The target is endonuclease V, a bacterial DNA repair enzyme. The site is a beta strand, the helix beside it and the adjoining loops.

Target sequence: MICIVDVHYEPDRVTAAAVGAEWDDEIATIEIVVRTKGPAADYNPGAFYERELPYLLAILERMPPVEAVVVDGYVWLGPDHPGLGWHLHRARGGPVIGIAKTQFAGAVSNDVIRGDSHRALHVTAIDFDAVAAAERVRAMHGEHRIPTLVRRADTLARGR

Starting sequence of the 66-residue minibinder: MTVDDTPEGVEVKIRIESPGGVIISLTFRHPAAELDEAGIERFVQALYDEAVRVLRRQARRERARQ

Predicted starting complex, target first:
Amino acid sequence: MICIVDVHYEPDRVTAAAVGAEWDDEIATIEIVVRTKGPAADYNPGAFYERELPYLLAILERMPPVEAVVVDGYVWLGPDHPGLGWHLHRARGGPVIGIAKTQFAGAVSNDVIRGDSHRALHVTAIDFDAVAAAERVRAMHGEHRIPTLVRRADTLARGR
Amino acid sequence: MTVDDTPEGVEVKIRIESPGGVIISLTFRHPAAELDEAGIERFVQALYDEAVRVLRRQARRERARQ
């Protein structure tokens, strides 16, 4: 079982979502949504992980054991520039795969084209083979650029 | 707690509202094809184990905030 996580920030609350499934599932076996009242903590520019990491760690503590965690963003933003996924791996251990929807200048990723989209998903990984991660993402359920369960995590985090 | 039948099986939803203003929603899904007696027992045990995990973690967090 893998876990796809996402966080959504509103002025008066933060919502984290975790989706537990097999890589190719259309429908998740387990979904957890945690809503916390109040504004998110501030963070330094260039250190986005400082705001999101605590919410990811908190929701992942509520999951059963998972083989890997999938985050929205990069494991590596560049050769000497760790991203959200690296910080998550450093904090809890275990494999982390990043799926970034927007290219970060200087990042090295395994790019995946899905559906009729010309815009790639940018796949990075730590403690997991990066080429294998990209192939898993390519094969995920759905006929659109964004895999069904990746979109599901986003939808749950937005309170839908 | 709600239980809904779907074409793909059974869906169990649990909503937990804590005094700290934290709201946790948990959804478990089980395929209809696996809802024989043994499948039901495994599903109920998995649901129980996860609900306990979630509640224990939340209780610890609430004590730490006080």
């Amino acid at each position: 079982m893998i876990c796809i996580v996402d966080v959504h920030y509103e002025p008066d609350r933060v919502t984290a979502a975790a989706v537990g499934a097999e890589w190719d599932d259309e429908i998740a076996t387990i979904e957890i949504v945690v809503r916390t009242k109040g504004p998110a903590a501030d963070y330094n520019p260039g250190a986005f992980y400082e705001r999101e990491l605590p919410y990811l760690l908190a929701i992942l503590e509520r999951m059963p054991p998972v083989e890997a965690v999938v985050v929205d963003g990069y494991v590596w933003l560049g050769p000497d520039h760790p991203g959200l996924g690296w910080h998550l791996h450093r904090a809890r251990g275990g494999p982390v795969i990043g799926i970034a929807k927007t290219q970060f200048a200087g990042a090295v990723s395994n790019d995946v084209i899905r559906g009729d989209s010309h815009r790639a998903l940018h796949v990075t990984a730590i403690d997991f083979d990066a080429v294998a991660a990209a192939e898993r993402v390519r094969a995920m359920h759905g006929e659109h650029r964004i895999p069904t369960l990746v979109r599901r995590a986003d939808t749950l985090a937005r309170g839908r | 707690m709600t239980v809904d039948d779907t074409p793909e099986g059974v869906e169990v939803k649990i909503r937990i509202e804590s005094p700290g203003g934290v709201i946790i929603s948990l959804t478990f899904r089980h395929p209809a094809a696996e809802l024989d007696e043994a499948g039901i027992e495994r599903f109920v045990q998995a649901l129980y184990d996860e609900a306990v995990r979630v509640l224990r973690r939340q209780a610890r967090r609430e004590r730490a905030r006080q």

The binder's third strand pairs with the target through backbone hydrogen bonds to target T29, E31, V33 and R35, while the binder's helix lies against the target helix around A58, E61 and R62. Every structure and effect here is computed rather than measured. Each mutant is made from and compared with the working design, meaning the best so far.

The first mutant is F28T+R29V, in the pairing strand. F28 rests on target I30, while R29 touches target I27, hydrogen bonds to the backbone of A28 and T29, and forms a salt bridge with E31. The pair is predicted to be harmful and is dropped. The mutant cannot be placed reliably on the target. Shrinking both side chains probably strips support from this end of the strand, though neither edit can be blamed alone.

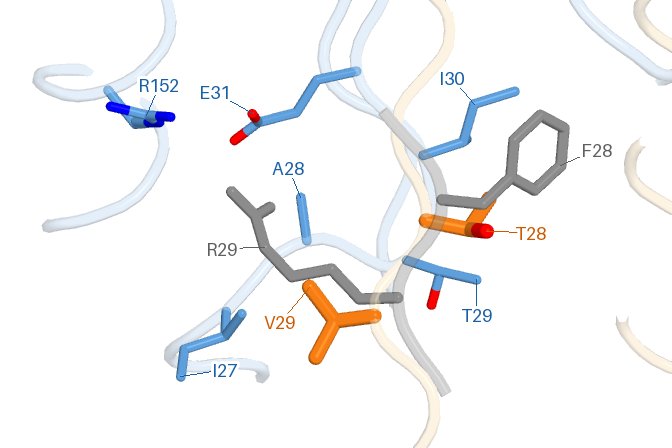
F28T+R29V laid onto the earlier pose, with old side chains in gray, new ones in orange and target I27 to E31 and R152 in blue. Dashes in these pictures mark polar contacts in a single prediction; only those that persist from model to model count as bonds in the text.

S25D changes a mid-strand serine whose only contact is backbone pairing with target V33. This edit is predicted to be helpful. The aspartate keeps the pairing and adds a salt bridge to target R35, so the gain likely comes from putting a negative charge beside that arginine. D25 joins the working design.

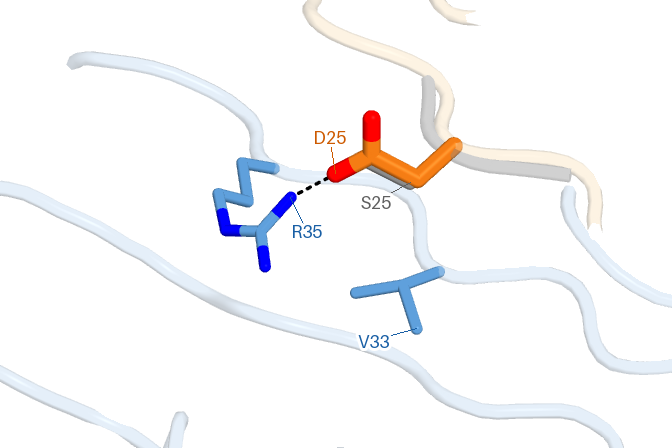
S25D with target V33 and R35.

Two residues earlier, I23Y replaces an isoleucine whose backbone pairs with target R35. It is predicted to be very harmful, and no dependable binding arrangement emerges. Beta-branched isoleucine suits a strand, and a bulky tyrosine ring may not fit here, but that is only an inference. I23 stays.

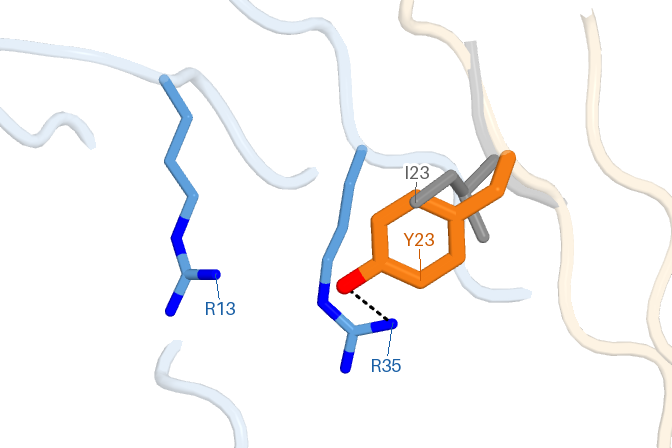
I23Y with target R13 and R35.

On the binder's helix, R57I replaces an arginine that lies against target E61. The change comes out as helpful in the prediction and is kept. Isoleucine touches both target E61 and R62, and binder R53 picks up a contact with target M63. A compact nonpolar group probably suits the carbon stems of E61 and R62, and it also removes a positive charge near R62.

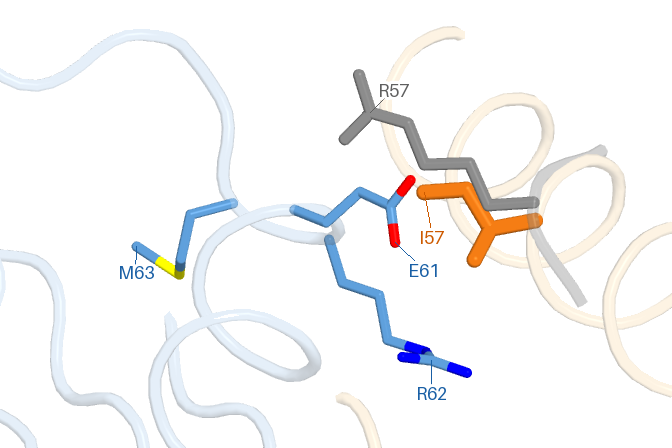
R57I with target E61, R62 and M63.

E50H+R61Y edits two helix positions. E50 touches target I30, and binder R61 forms a salt bridge with target E61 while sitting near the like charge of R62. Together they are predicted to be harmless, with no real gain. H50 reaches target I30, I32, P64 and the R62 backbone, and Y61 hydrogen bonds to target E61 and leans on R62. The salt bridge goes, however, and binder R53 trades packing for hydrogen bonds to the target backbone, so gains and losses may cancel. The pair is not adopted.

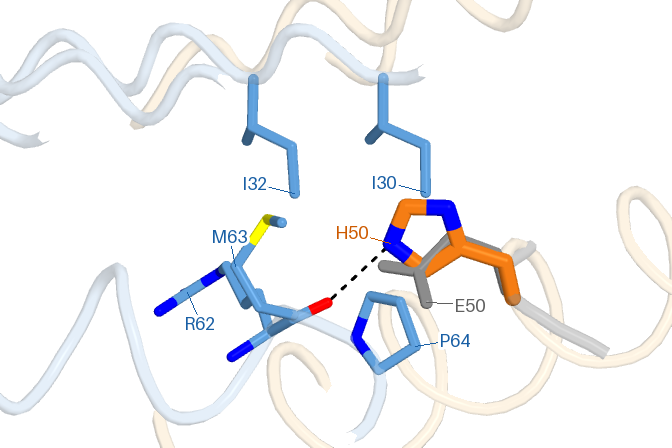
The E50H edit with target I30, I32, R62, M63 and P64.

I57H puts a polar ring in place of the isoleucine covering target E61 and R62. The predicted effect is harmful, so I57 remains. Histidine touches and hydrogen bonds to both residues, and binder G21 gains a backbone bond to target K37, but binder R61 loses its salt bridge. The added polar contacts seem a poor exchange for that bridge and a nonpolar fit.

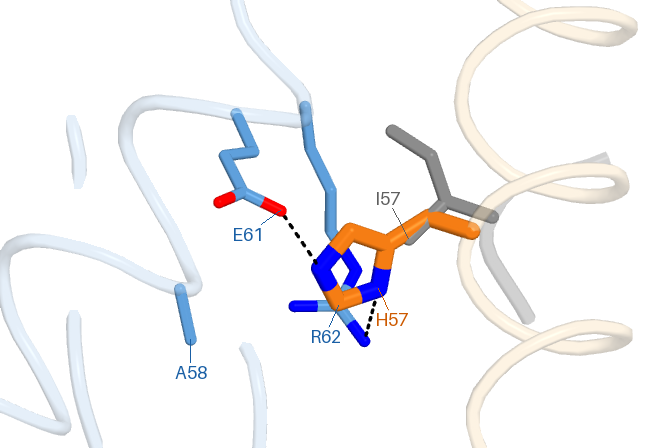
I57H with target A58, E61 and R62.

Back on the strand, T27H+R29V changes two partners of target E31: T27 pairs with its backbone, and R29 with its charge. This mutant is predicted to be harmful and is set aside. Strand pairing survives, H27 adds a hydrogen bond to E31, and binder G21 bonds to target K37. Valine, though, loses the salt bridge and the bond to target A28. That is a plausible cause, but both mutants containing R29V carry a second edit.

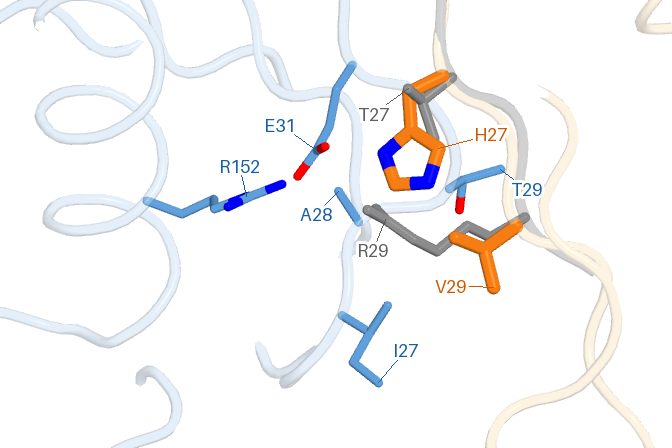
T27H+R29V with target I27, A28, T29, E31 and R152.

D5I lies in the binder's first strand, where the aspartate has no lasting contact with the target. It is predicted to be helpful and is carried forward. Isoleucine makes no such contact either, so the interface does not explain the gain. Its stronger preference for strands may steady the binder's own sheet.

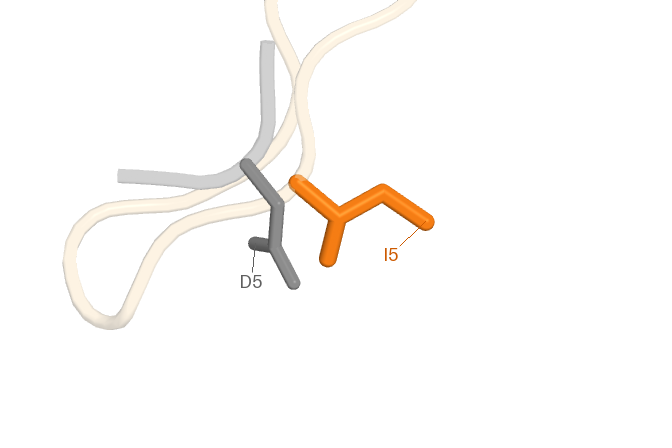
D5I, with no target residue near enough to draw.

I57R swaps the isoleucine lying on target E61 and R62 back to arginine. Reverting is predicted to be harmful. Arginine touches only E61, and binder R60 loses a salt bridge to that residue, although binder R61 gains contact with target A58. This supports a preference for nonpolar packing here, and the working design keeps I57.

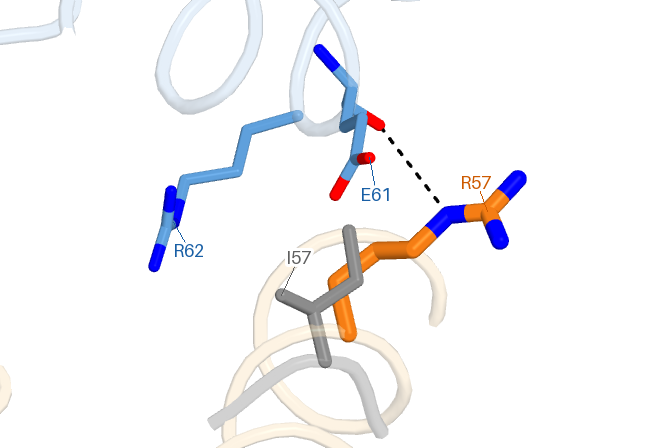
I57R with target E61 and R62.

One helical turn away, V54Q replaces a valine that sits against target R62. The prediction is harmful, and the edit is discarded. Glutamine still touches R62 and even hydrogen bonds to its side chain and backbone, so no lost contact accounts for the result. Pulling an amide out of water may cost more than those bonds repay.

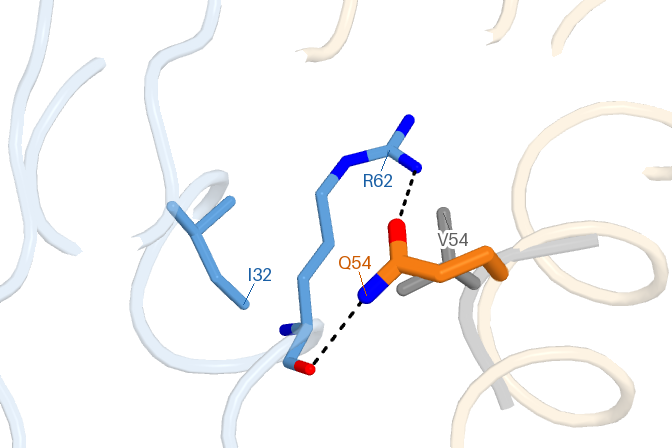
V54Q with target I32 and R62.

V22I+D25N alters a valine that only grazes target V34, R35 and T36, along with the aspartate bridging to R35. The combination is predicted to be harmful and is not kept. I22 remains marginal, while N25 holds the backbone pairing with target V33 but loses the salt bridge. Since neutral serine also fares worse than aspartate, the missing charge is the likelier cause, though the edits are not separated.

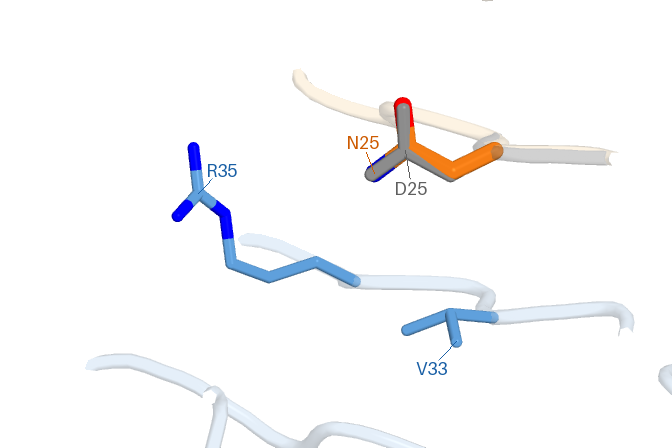
The D25N edit with target V33 and R35.

V22D puts a charge on that same lightly engaged valine position. It is predicted to be harmless, leaving things about level. The aspartate brushes target R35, T36 and K37 without forming a salt bridge, and binder I24 loses contact with target R62. The position seems too peripheral for charge to pay off, and V22 stays.

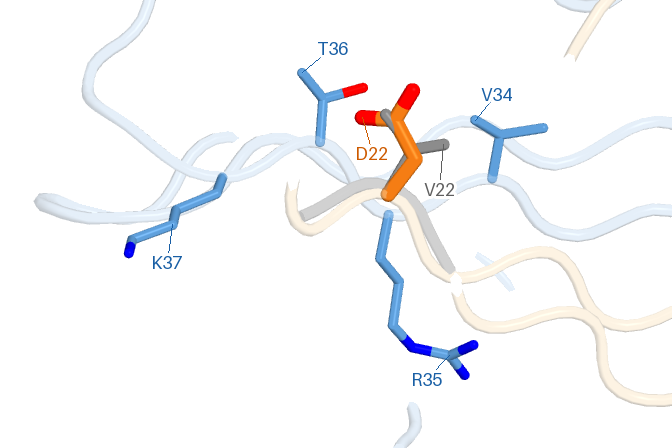
V22D with target V34, R35, T36 and K37.

E50R reverses the charge of the helix glutamate touching target I30. The prediction shows essentially no change. Arginine keeps that contact and reaches target M63, P64 and the R62 backbone, but binder I24 and R53 lose packing on the target. Contacts appear to be redistributed more than improved, and the edit is left out.

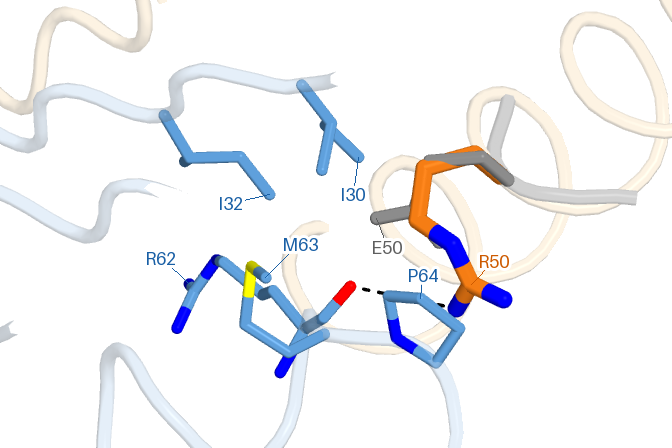
E50R with target I30, I32, R62, M63 and P64.

Q58E makes an acid of the helix glutamine that hydrogen bonds to target R62. This is predicted to be harmless but no improvement. The hydrogen bond becomes a salt bridge, which perhaps adds little where a polar partner is already present and water competes. Q58 is retained.

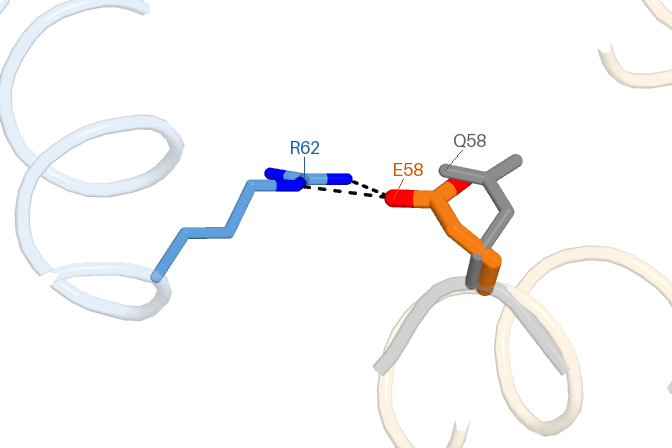
Q58E with target R62.

L47S+E50H changes a helix leucine with no consistent target contact and the glutamate next to target I30. The pair is predicted to be helpful, and both edits enter the working design. H50 hydrogen bonds to the backbone of target R62 and rests on P64, while S47 stays out of the interface. Binder R53 loses its packing on the target, and binder R60 its salt bridge. Histidine may fit the end of the target helix well, but E50H brings no gain alongside R61Y, so the credit belongs to the pair.

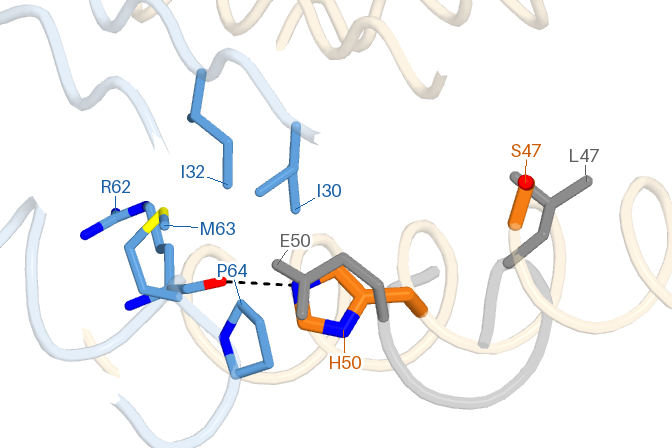
L47S+E50H with target I30, I32, R62, M63 and P64.

R65A trims an arginine near the binder's C terminus that has no regular partner on the target. The edit is predicted to make no appreciable difference and is not taken up. Alanine has no partner either, as expected for a position outside the interface.

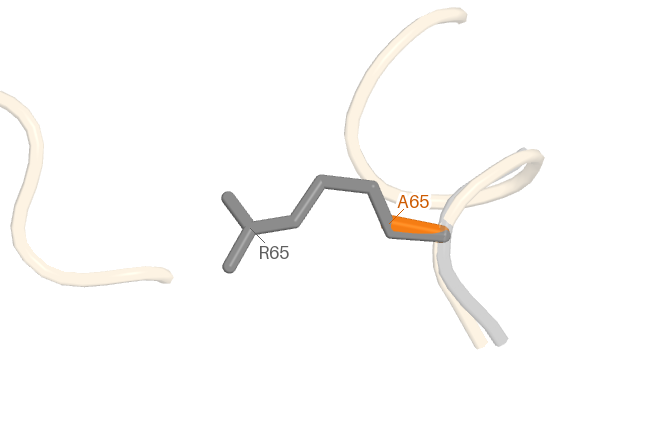
R65A, with no target residue close enough to show.

L55A shortens a helix leucine that likewise makes no persistent target contact. The predicted effect is harmless, with nothing gained. Alanine also stays clear of the target, and the modelled fold apparently tolerates the smaller side chain. L55 remains.

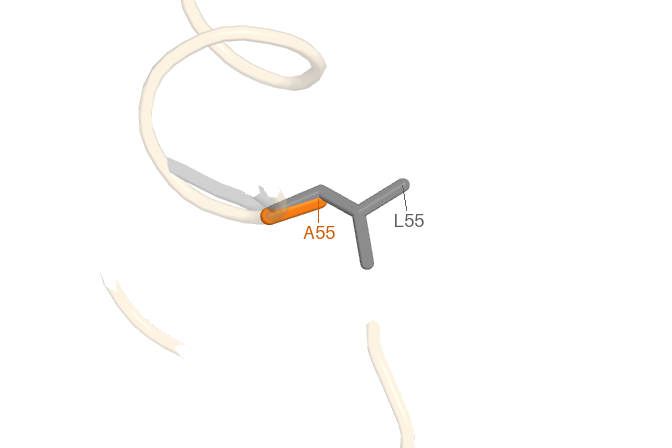
L55A, with no target residue in drawing range.

R61W replaces the binder arginine that touches target A58 and bridges to E61, close to the positive R62. It is predicted to be harmless but no better, so R61 stays. Tryptophan lies against target A58 and E61 and hydrogen bonds to the latter, while binder I24 loses contact with target R62. Ring packing and relief of charge repulsion may roughly offset the lost salt bridge.

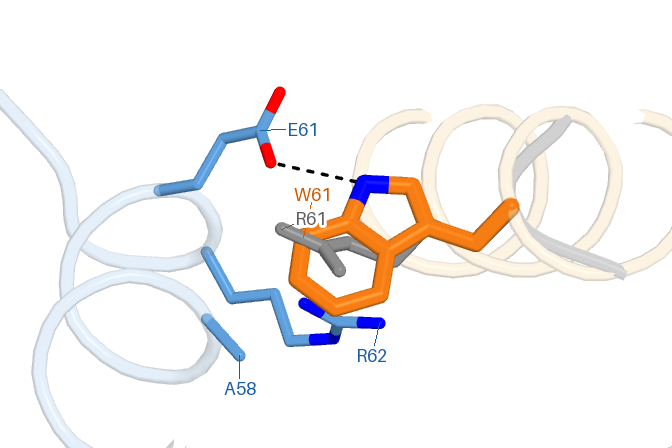
R61W with target A58, E61 and R62.

The best design overall is D5I+S25D+L47S+E50H+R57I, which is predicted to be far better than the start and has a confidently modelled interface.

Final sequence: MTVDITPEGVEVKIRIESPGGVIIDLTFRHPAAELDEAGIERFVQASYDHAVRVLRIQARRERARQ

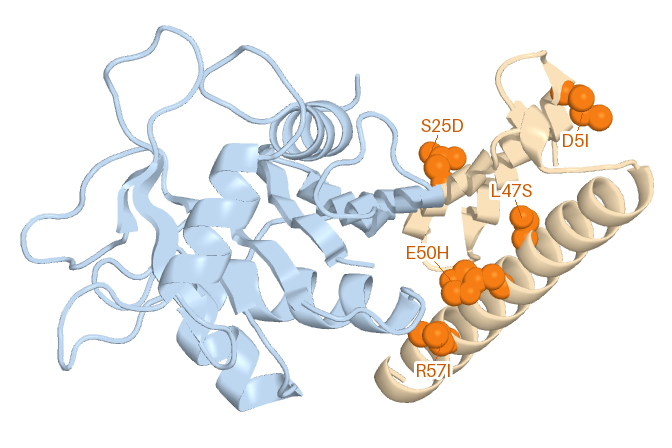
The final complex, with the target in pale blue, the binder in pale orange and side chains that differ from the start as orange spheres.

For this target, the predictions favor a strand whose positions 23, 25, 27 and 29 pair with the backbone of target R35, V33, E31 and T29. They favor isoleucine over tyrosine at 23, an acid at 25 facing target R35, and probably arginine at 29 facing target E31. Between these, the binder's hydrophobic I24, L26 and F28 cover target V34, I32 and I30.

On the binder's helix, they favor compact nonpolar side chains at 54 and 57 against the target's E61 and R62 patch, and histidine at 50 together with serine at 47. Position 58 accepts glutamine or glutamate, 61 accepts arginine or an aromatic ring, and isoleucine is preferred to aspartate at 5, away from the interface. The predictions argue against neutralizing D25, shrinking F28 and R29 together, and making 54 or 57 polar, even when that adds hydrogen bonds.